# Shaping a nanobody against SpoVG

The target is the bacterial putative septation protein SpoVG: MEITDVRVRKLTNTGKMRALVSVTLDDAFVVHDIKVIEGEKGLFIAMPSRKASDGIFRDIAHPINTETRNIMQKLILDSYIKSLDEPDDVVTSSKEAEKVEVLV

The starting nanobody, numbered sequentially rather than by an antibody scheme, is: DVQLVESGGGVVQPGGSLRLSCVASGYSVEDMWFGWYRQAPGKEREKVAHIYLSGSTEYADSAKGRFTISRDESKNTVYLQMNSLRPEDTAAYYCRAISSLKLPIYWGQGTLVTVSS

All the structures and binding effects described here are computed predictions, and none is a laboratory measurement.

## CDR2 and the target helix

What happens when the binder takes Y52F and R96L together? Y52, in CDR2, rests against D78, I81 and K82 of a target helix, while R96, in CDR3, has no lasting contact with the target. The variant is predicted to bind worse than the starting design. It has no reliable pose, so contacts cannot show whether losing the tyrosine hydroxyl or the arginine charge matters more.

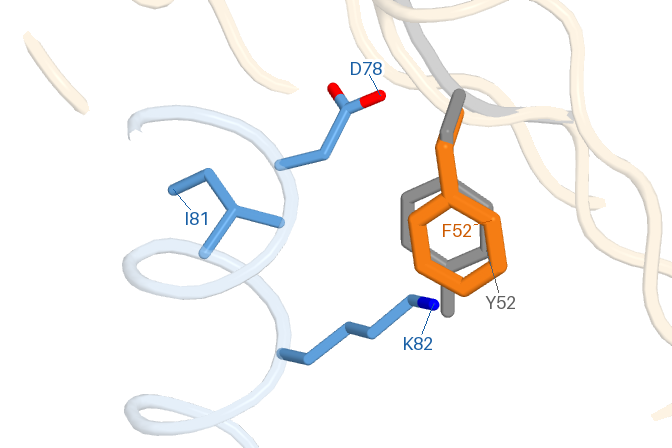
Y52F, overlaid on the earlier pose beside target D78, I81 and K82, with the old side chain in gray, the new one in orange and target residues in blue. Each close-up shows one of several predicted models, with close polar atoms joined by dashes; the text follows the consensus of the predictions, so the two can differ.

How does Y52I fare alongside E58Y? This removes the ring lying on the helix and adds one at binder position 58, where glutamate only grazes target K82. The pair is predicted to be harmful. No dependable pose emerges, though one possible reading is that a ring at 58 cannot stand in for one at 52.

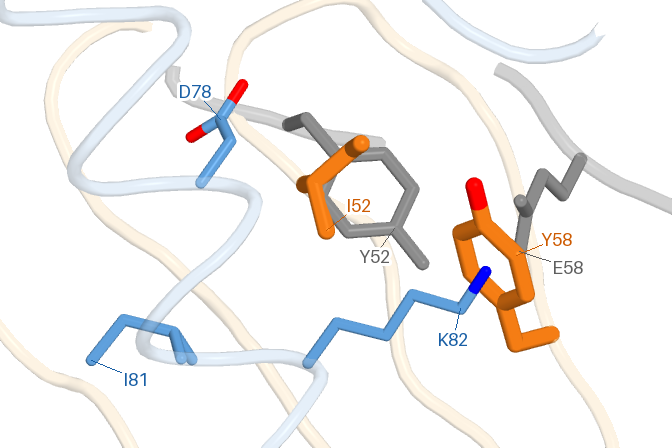
Y52I and E58Y with target D78, I81 and K82.

What about R96N with L103Y, both in the binder's CDR3? Neither original residue touches the target consistently. By the score, this variant is inferior to the start. Its placement is uncertain, leaving no contacts to explain the loss.

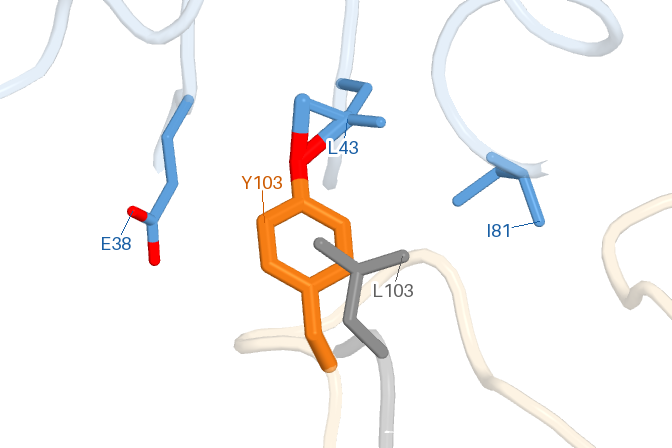
Binder mutation L103Y with target E38, L43 and I81.

What does L53F do when paired with R96L? Binder L53 sits against target K74 and L77, and its backbone hydrogen bonds to D78, whereas R96 has no regular partner. Predicted binding is worse, and the complex has no well-defined arrangement. Phenylalanine may be too bulky here, but R96L could equally be responsible.

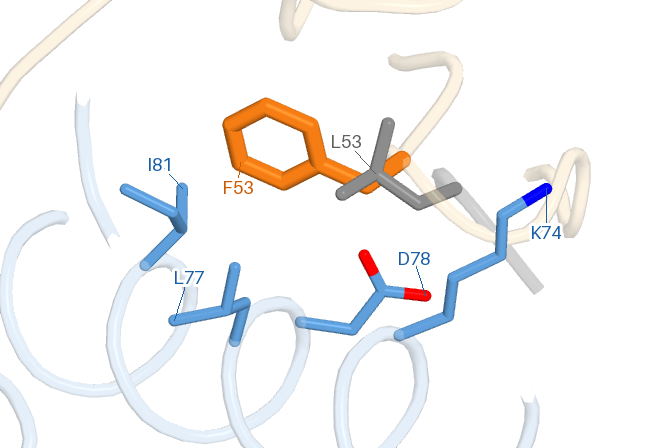
L53F with target K74, L77, D78 and I81.

How does the interface respond to L53V and S54D? The first shortens the leucine on target K74 and L77. The second replaces a serine that hydrogen bonds to target D78 through both backbone and side chain. Together they are predicted to be harmful, so the start remains the running best. There is no trustworthy pose, but exchanging a hydrogen bond donor for a negative charge beside D78 is a plausible cost.

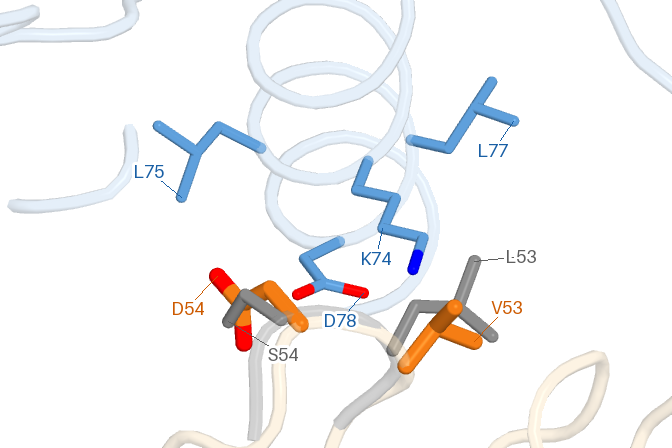
S54D and L53V, overlaid on the earlier pose, with target K74, L75, L77 and D78.

## CDR3, CDR1 and the target strand

What follows from S100T and I105V in CDR3? Binder S100 just brushes target G42 and L43, and I105 makes no persistent contact. The variant is predicted to bind far better and becomes the running best. In a shifted pose, T100 forms a backbone-to-backbone hydrogen bond with L43, on a target strand. Binder L101 gains contact with target K41, and V105 lightly meets target V104. Threonine's branched side chain favors an extended backbone, which may help CDR3 pair with the strand, although neither mutation is tested alone.

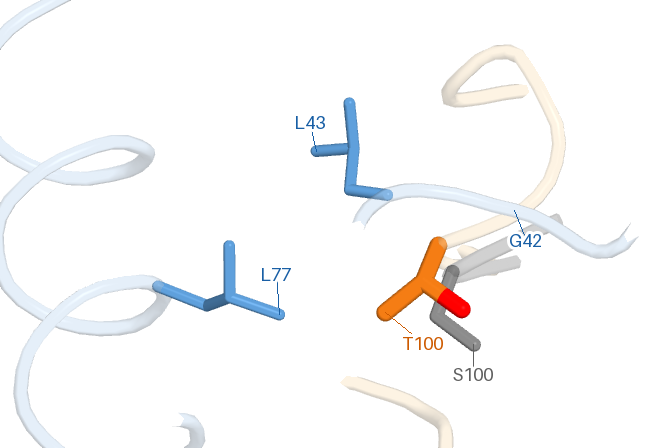
S100T with target G42, L43 and L77.

Do E30S, F34L and P104K make a difference? In the binder's CDR1, E30 grazes target K74, while neither F34 nor P104 in CDR3 holds a contact. The trio is superior by the score and is carried into the running best. None of the new residues touches the target steadily, and as the pose shifts, binder L101 loses its packing against target G42. The contacts do not explain the gain, which might come from altered loop shape or charge.

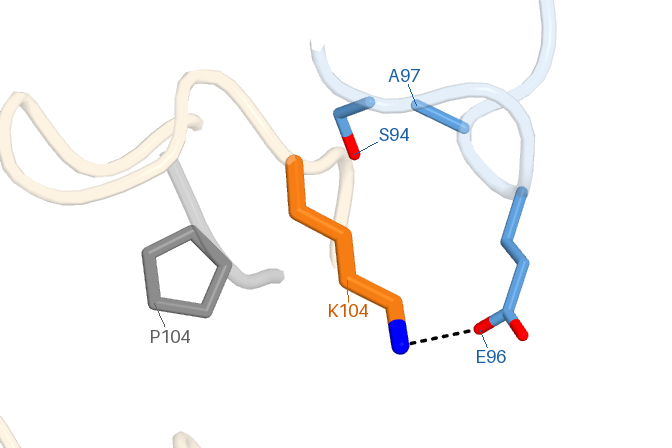
Binder mutation P104K with target S94, E96 and A97.

## Around target D78 and I81

What comes of combining Y52R with L103I in the binder? Y52 spans target D78, I81 and K82, and binder L103 now leans on target L43. The result is far inferior to the running best by the score. The nanobody adopts a different pose, with R52 retaining only D78 and I103 touching target L43 and L84. Arginine could complement the aspartate's charge, but that seems a poor trade for a ring covering I81 and K82.

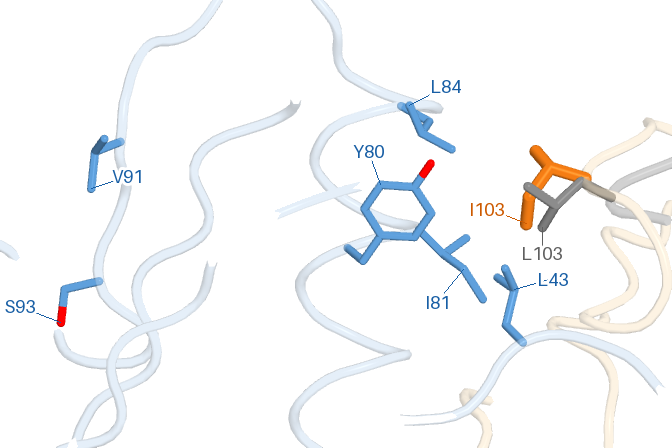
Binder mutation L103I with target residues including L43, Y80, I81 and L84.

What if W33N accompanies Y52F? Binder W33, in CDR1, lies against target L77 and I81 and hydrogen bonds to D78, next to the patch of D78, I81 and K82 under Y52. This variant is predicted to bind far worse. No convincing pose is found. Asparagine probably cannot replace tryptophan's broad nonpolar face, though Y52F may share the blame.

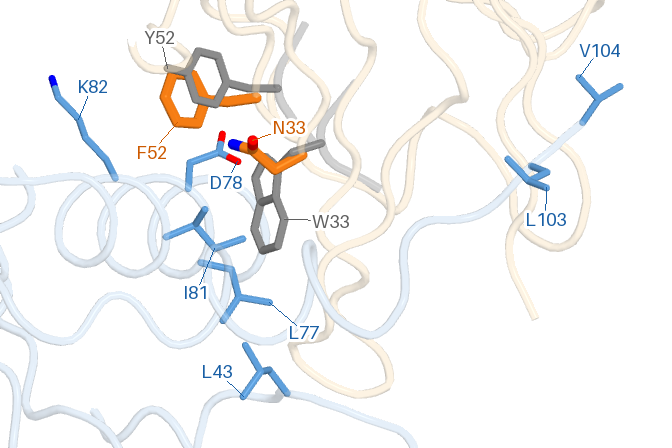
Y52F and W33N with target residues including L77, D78, I81 and K82.

How do Y52L, R96K and I98V work together? Besides removing the ring over target D78, I81 and K82, they alter binder R96, which has no stable contact, and shorten I98, which skims target I81. The combination is predicted to be very harmful. With the pose unresolved, the cause is open, but two smaller side chains might leave I81 poorly covered.

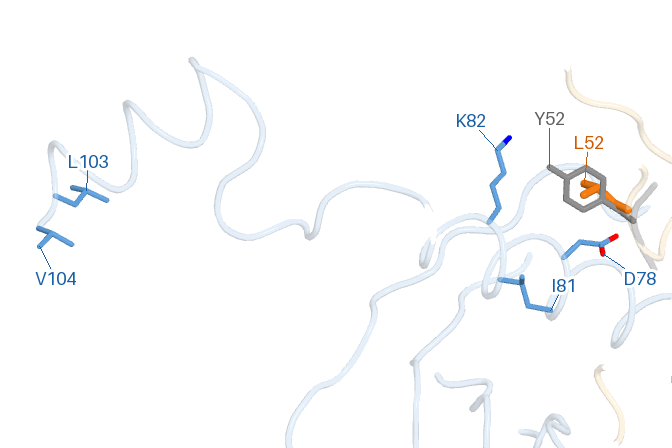
Y52L with target D78, I81, K82, L103 and V104.

What is the effect of swapping three binder leucines through L53M, L101V and L103I? L53 contacts target K74, L77 and D78, L101 contacts K41, and L103 contacts L43. The variant is predicted to bind worse. In the shifted pose, M53 keeps K74, L77 and the backbone hydrogen bond to D78, but no longer packs against D78. V101 only skims target E40, K41 and G42, I103 moves to target I81, and binder T100 settles against L43. A looser fit on the K41 loop may contribute to the loss.

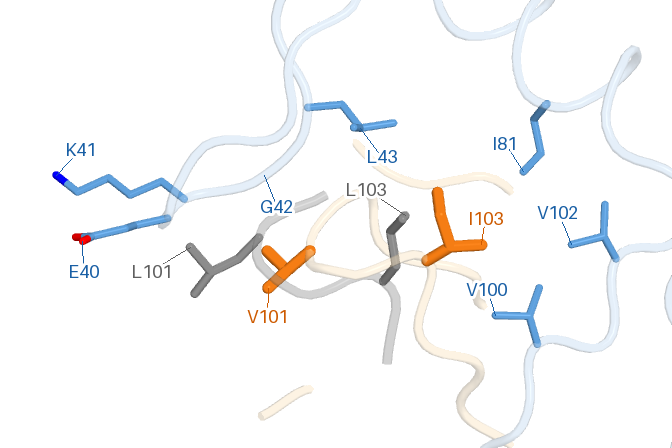
Binder mutations L103I and L101V with target residues including E40, K41, G42, L43 and I81.

Where do H50F and Y52D lead? Binder H50, in CDR2, has no regular target partner, while Y52 covers target D78, I81 and K82. Predicted binding is far worse. The pose shifts and binder W33 gains packing on D78, but F50 finds no steady contact and D52 touches only D78. Repulsion between those two aspartates probably adds to the cost of losing the ring.

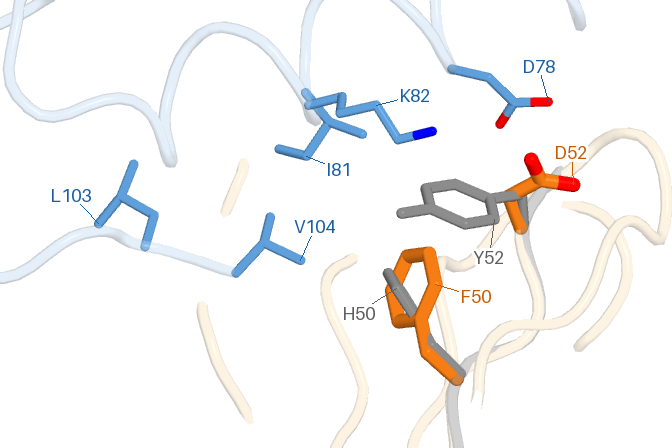
Y52D and H50F with target D78, I81, K82, L103 and V104.

And what of H50L with the uncharged Y52N? Again, the histidine has no steady contact and the tyrosine lies across target D78, I81 and K82. This pair is also far inferior by the score. N52 touches and hydrogen bonds to D78, while L50 stays unengaged. As the pose moves, binder W33 trades packing on target L77 for D78 and K82. Since a neutral residue also fares badly, lost helix coverage looks like a more general explanation than charge.

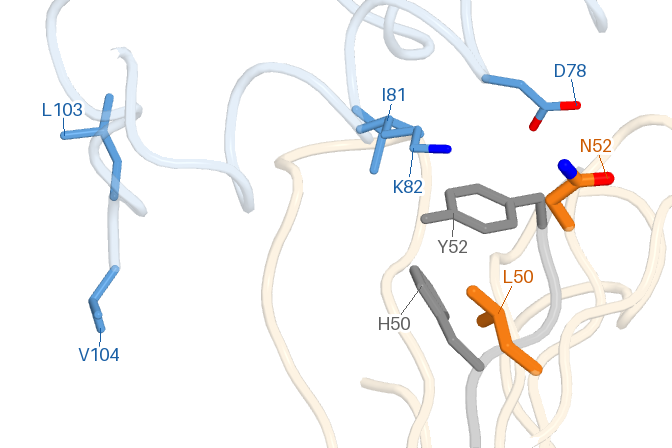
Y52N and H50L with target D78, I81, K82, L103 and V104.

How does the binder take Y52W with I98L? These enlarge the ring on target D78, I81 and K82 and reshape a side chain that only just reaches I81. The pair is predicted to be harmless, with about the same result as the running best, which stays in place. W52 keeps the tyrosine's partners, and L98 packs against I81. The shifted pose lets binder Y27 hydrogen bond to the backbone of target K41 and L101 meet G42, but brings binder R71 near the similarly charged target K74. Gains and costs may cancel.

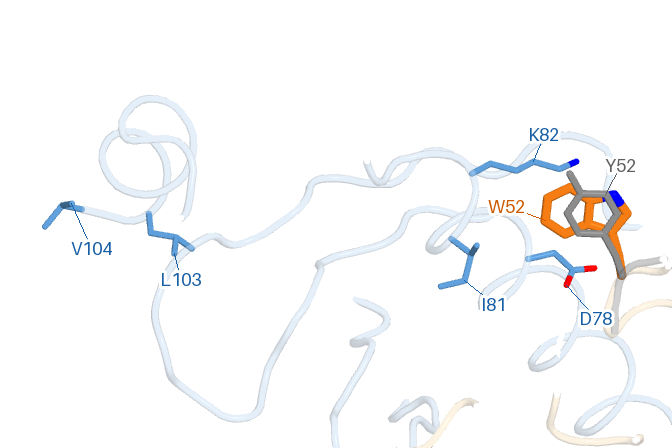
Y52W with target D78, I81, K82, L103 and V104.

## The target's K41 loop and its neighbors

What changes with Y27F and L103I in the binder? In the running best, Y27 of CDR1 brushes target K41, and L103 rests on target L43. Predicted binding is essentially unchanged, and neither mutation is kept. After a pose shift, F27 has no steady contact, while I103 touches both L43 and I81 of the target. The small loss and gain may balance, or neither may matter much.

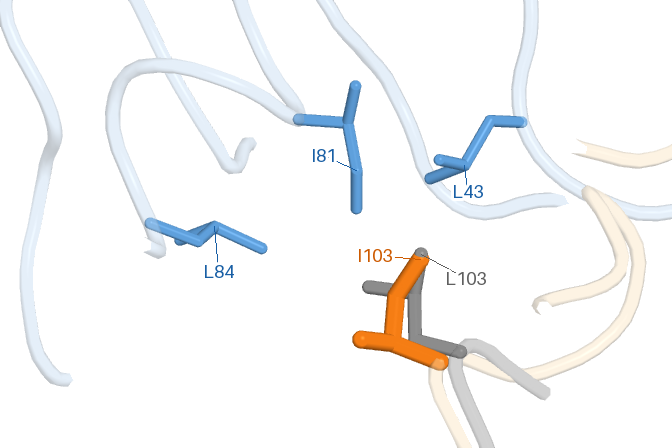
Binder mutation L103I with target L43, I81 and L84, with the old binder overlaid on the new pose.

What do L101P and V105D do to CDR3? Binder L101 lies against target K41, and V105 by now has no lasting contact. The mutations are predicted to be strongly harmful. In a shifted pose, P101 touches target G42 and L43 and makes a backbone hydrogen bond with L43, while T100 loses its own. Binder L103 gains target I81, and D105 has no steady partner. Proline may force a less favorable alignment with the strand, although the new charge at 105 could also matter.

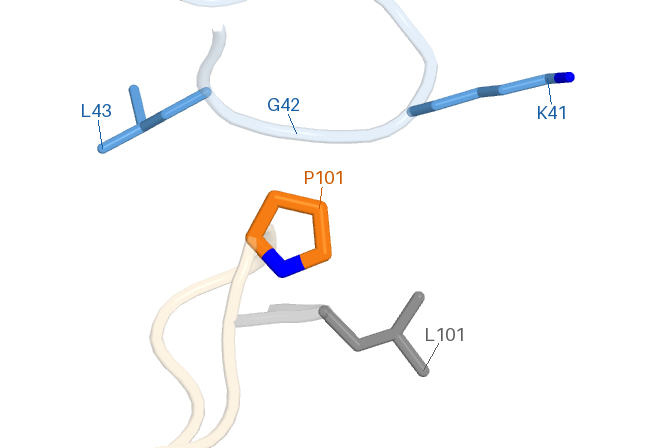
L101P with target K41, G42 and L43, with the old binder overlaid on the new pose.

How does Y52W fare when its partner is L101Y? Binder Y52 covers target D78, I81 and K82, and L101 packs only against target K41. The variant is predicted to bind better and becomes the running best. W52 keeps the helix contacts and adds target V104, which binder H50 also reaches in the shifted pose. Y101 spreads over target E40, K41 and G42. The hydrogen bond from binder Y27 to K41 returns, as does the approach of binder R71 to target K74. Because Y52W with I98L makes little difference, a broad ring on the loop is an appealing explanation, but no variant isolates L101Y.

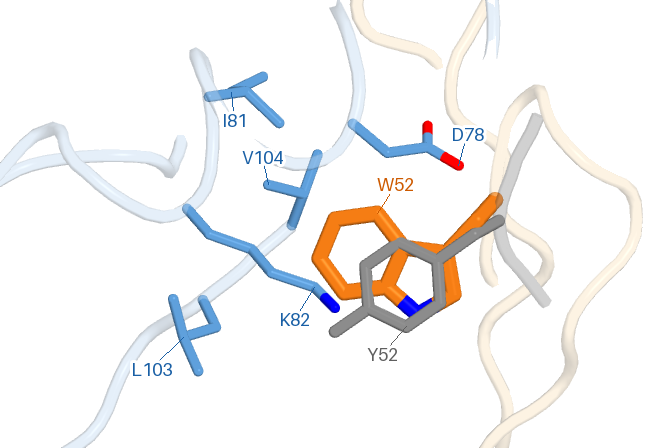
Y52W with target D78, I81, K82, L103 and V104.

## The interface as a whole

The best design overall carries E30S, F34L, Y52W, S100T, L101Y, P104K and I105V, and is predicted to bind far better than the start, with a confidently modelled interface.

Its sequence is: DVQLVESGGGVVQPGGSLRLSCVASGYSVSDMWLGWYRQAPGKEREKVAHIWLSGSTEYADSAKGRFTISRDESKNTVYLQMNSLRPEDTAAYYCRAISTYKLKVYWGQGTLVTVSS

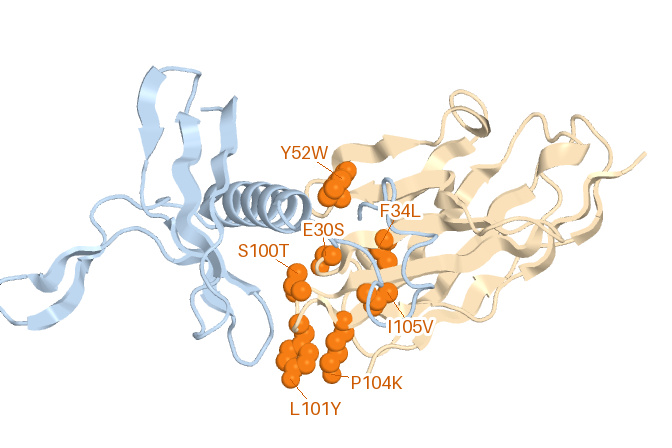
The final complex, with the target in pale blue, the binder in pale orange and side chains that differ from the start as orange spheres.

On SpoVG's helix, the predictions favor broad nonpolar side chains around hydrogen bonds to target D78. Binder W33 and L53 cover target L77, while W33, I98 and a tyrosine or tryptophan at 52 cover I81. W33, S54 and the backbone of L53 supply the hydrogen bonds.

On the target's strand and loop, they favor a CDR3 whose T100 pairs its backbone with target L43, followed by a large side chain such as Y101 across E40, K41 and G42. At the edges, binder Y27 bonds to the backbone of target K41, and binder K47 and H50 engage target V104.

The predictions argue against small, aliphatic or charged residues at binder position 52, a small residue at 33, an acid at 54 and proline at 101. Variants with phenylalanine at 52 or a replacement for R96 also lose ground. Each of these mutations comes with others, so the preferences remain inferences from combinations.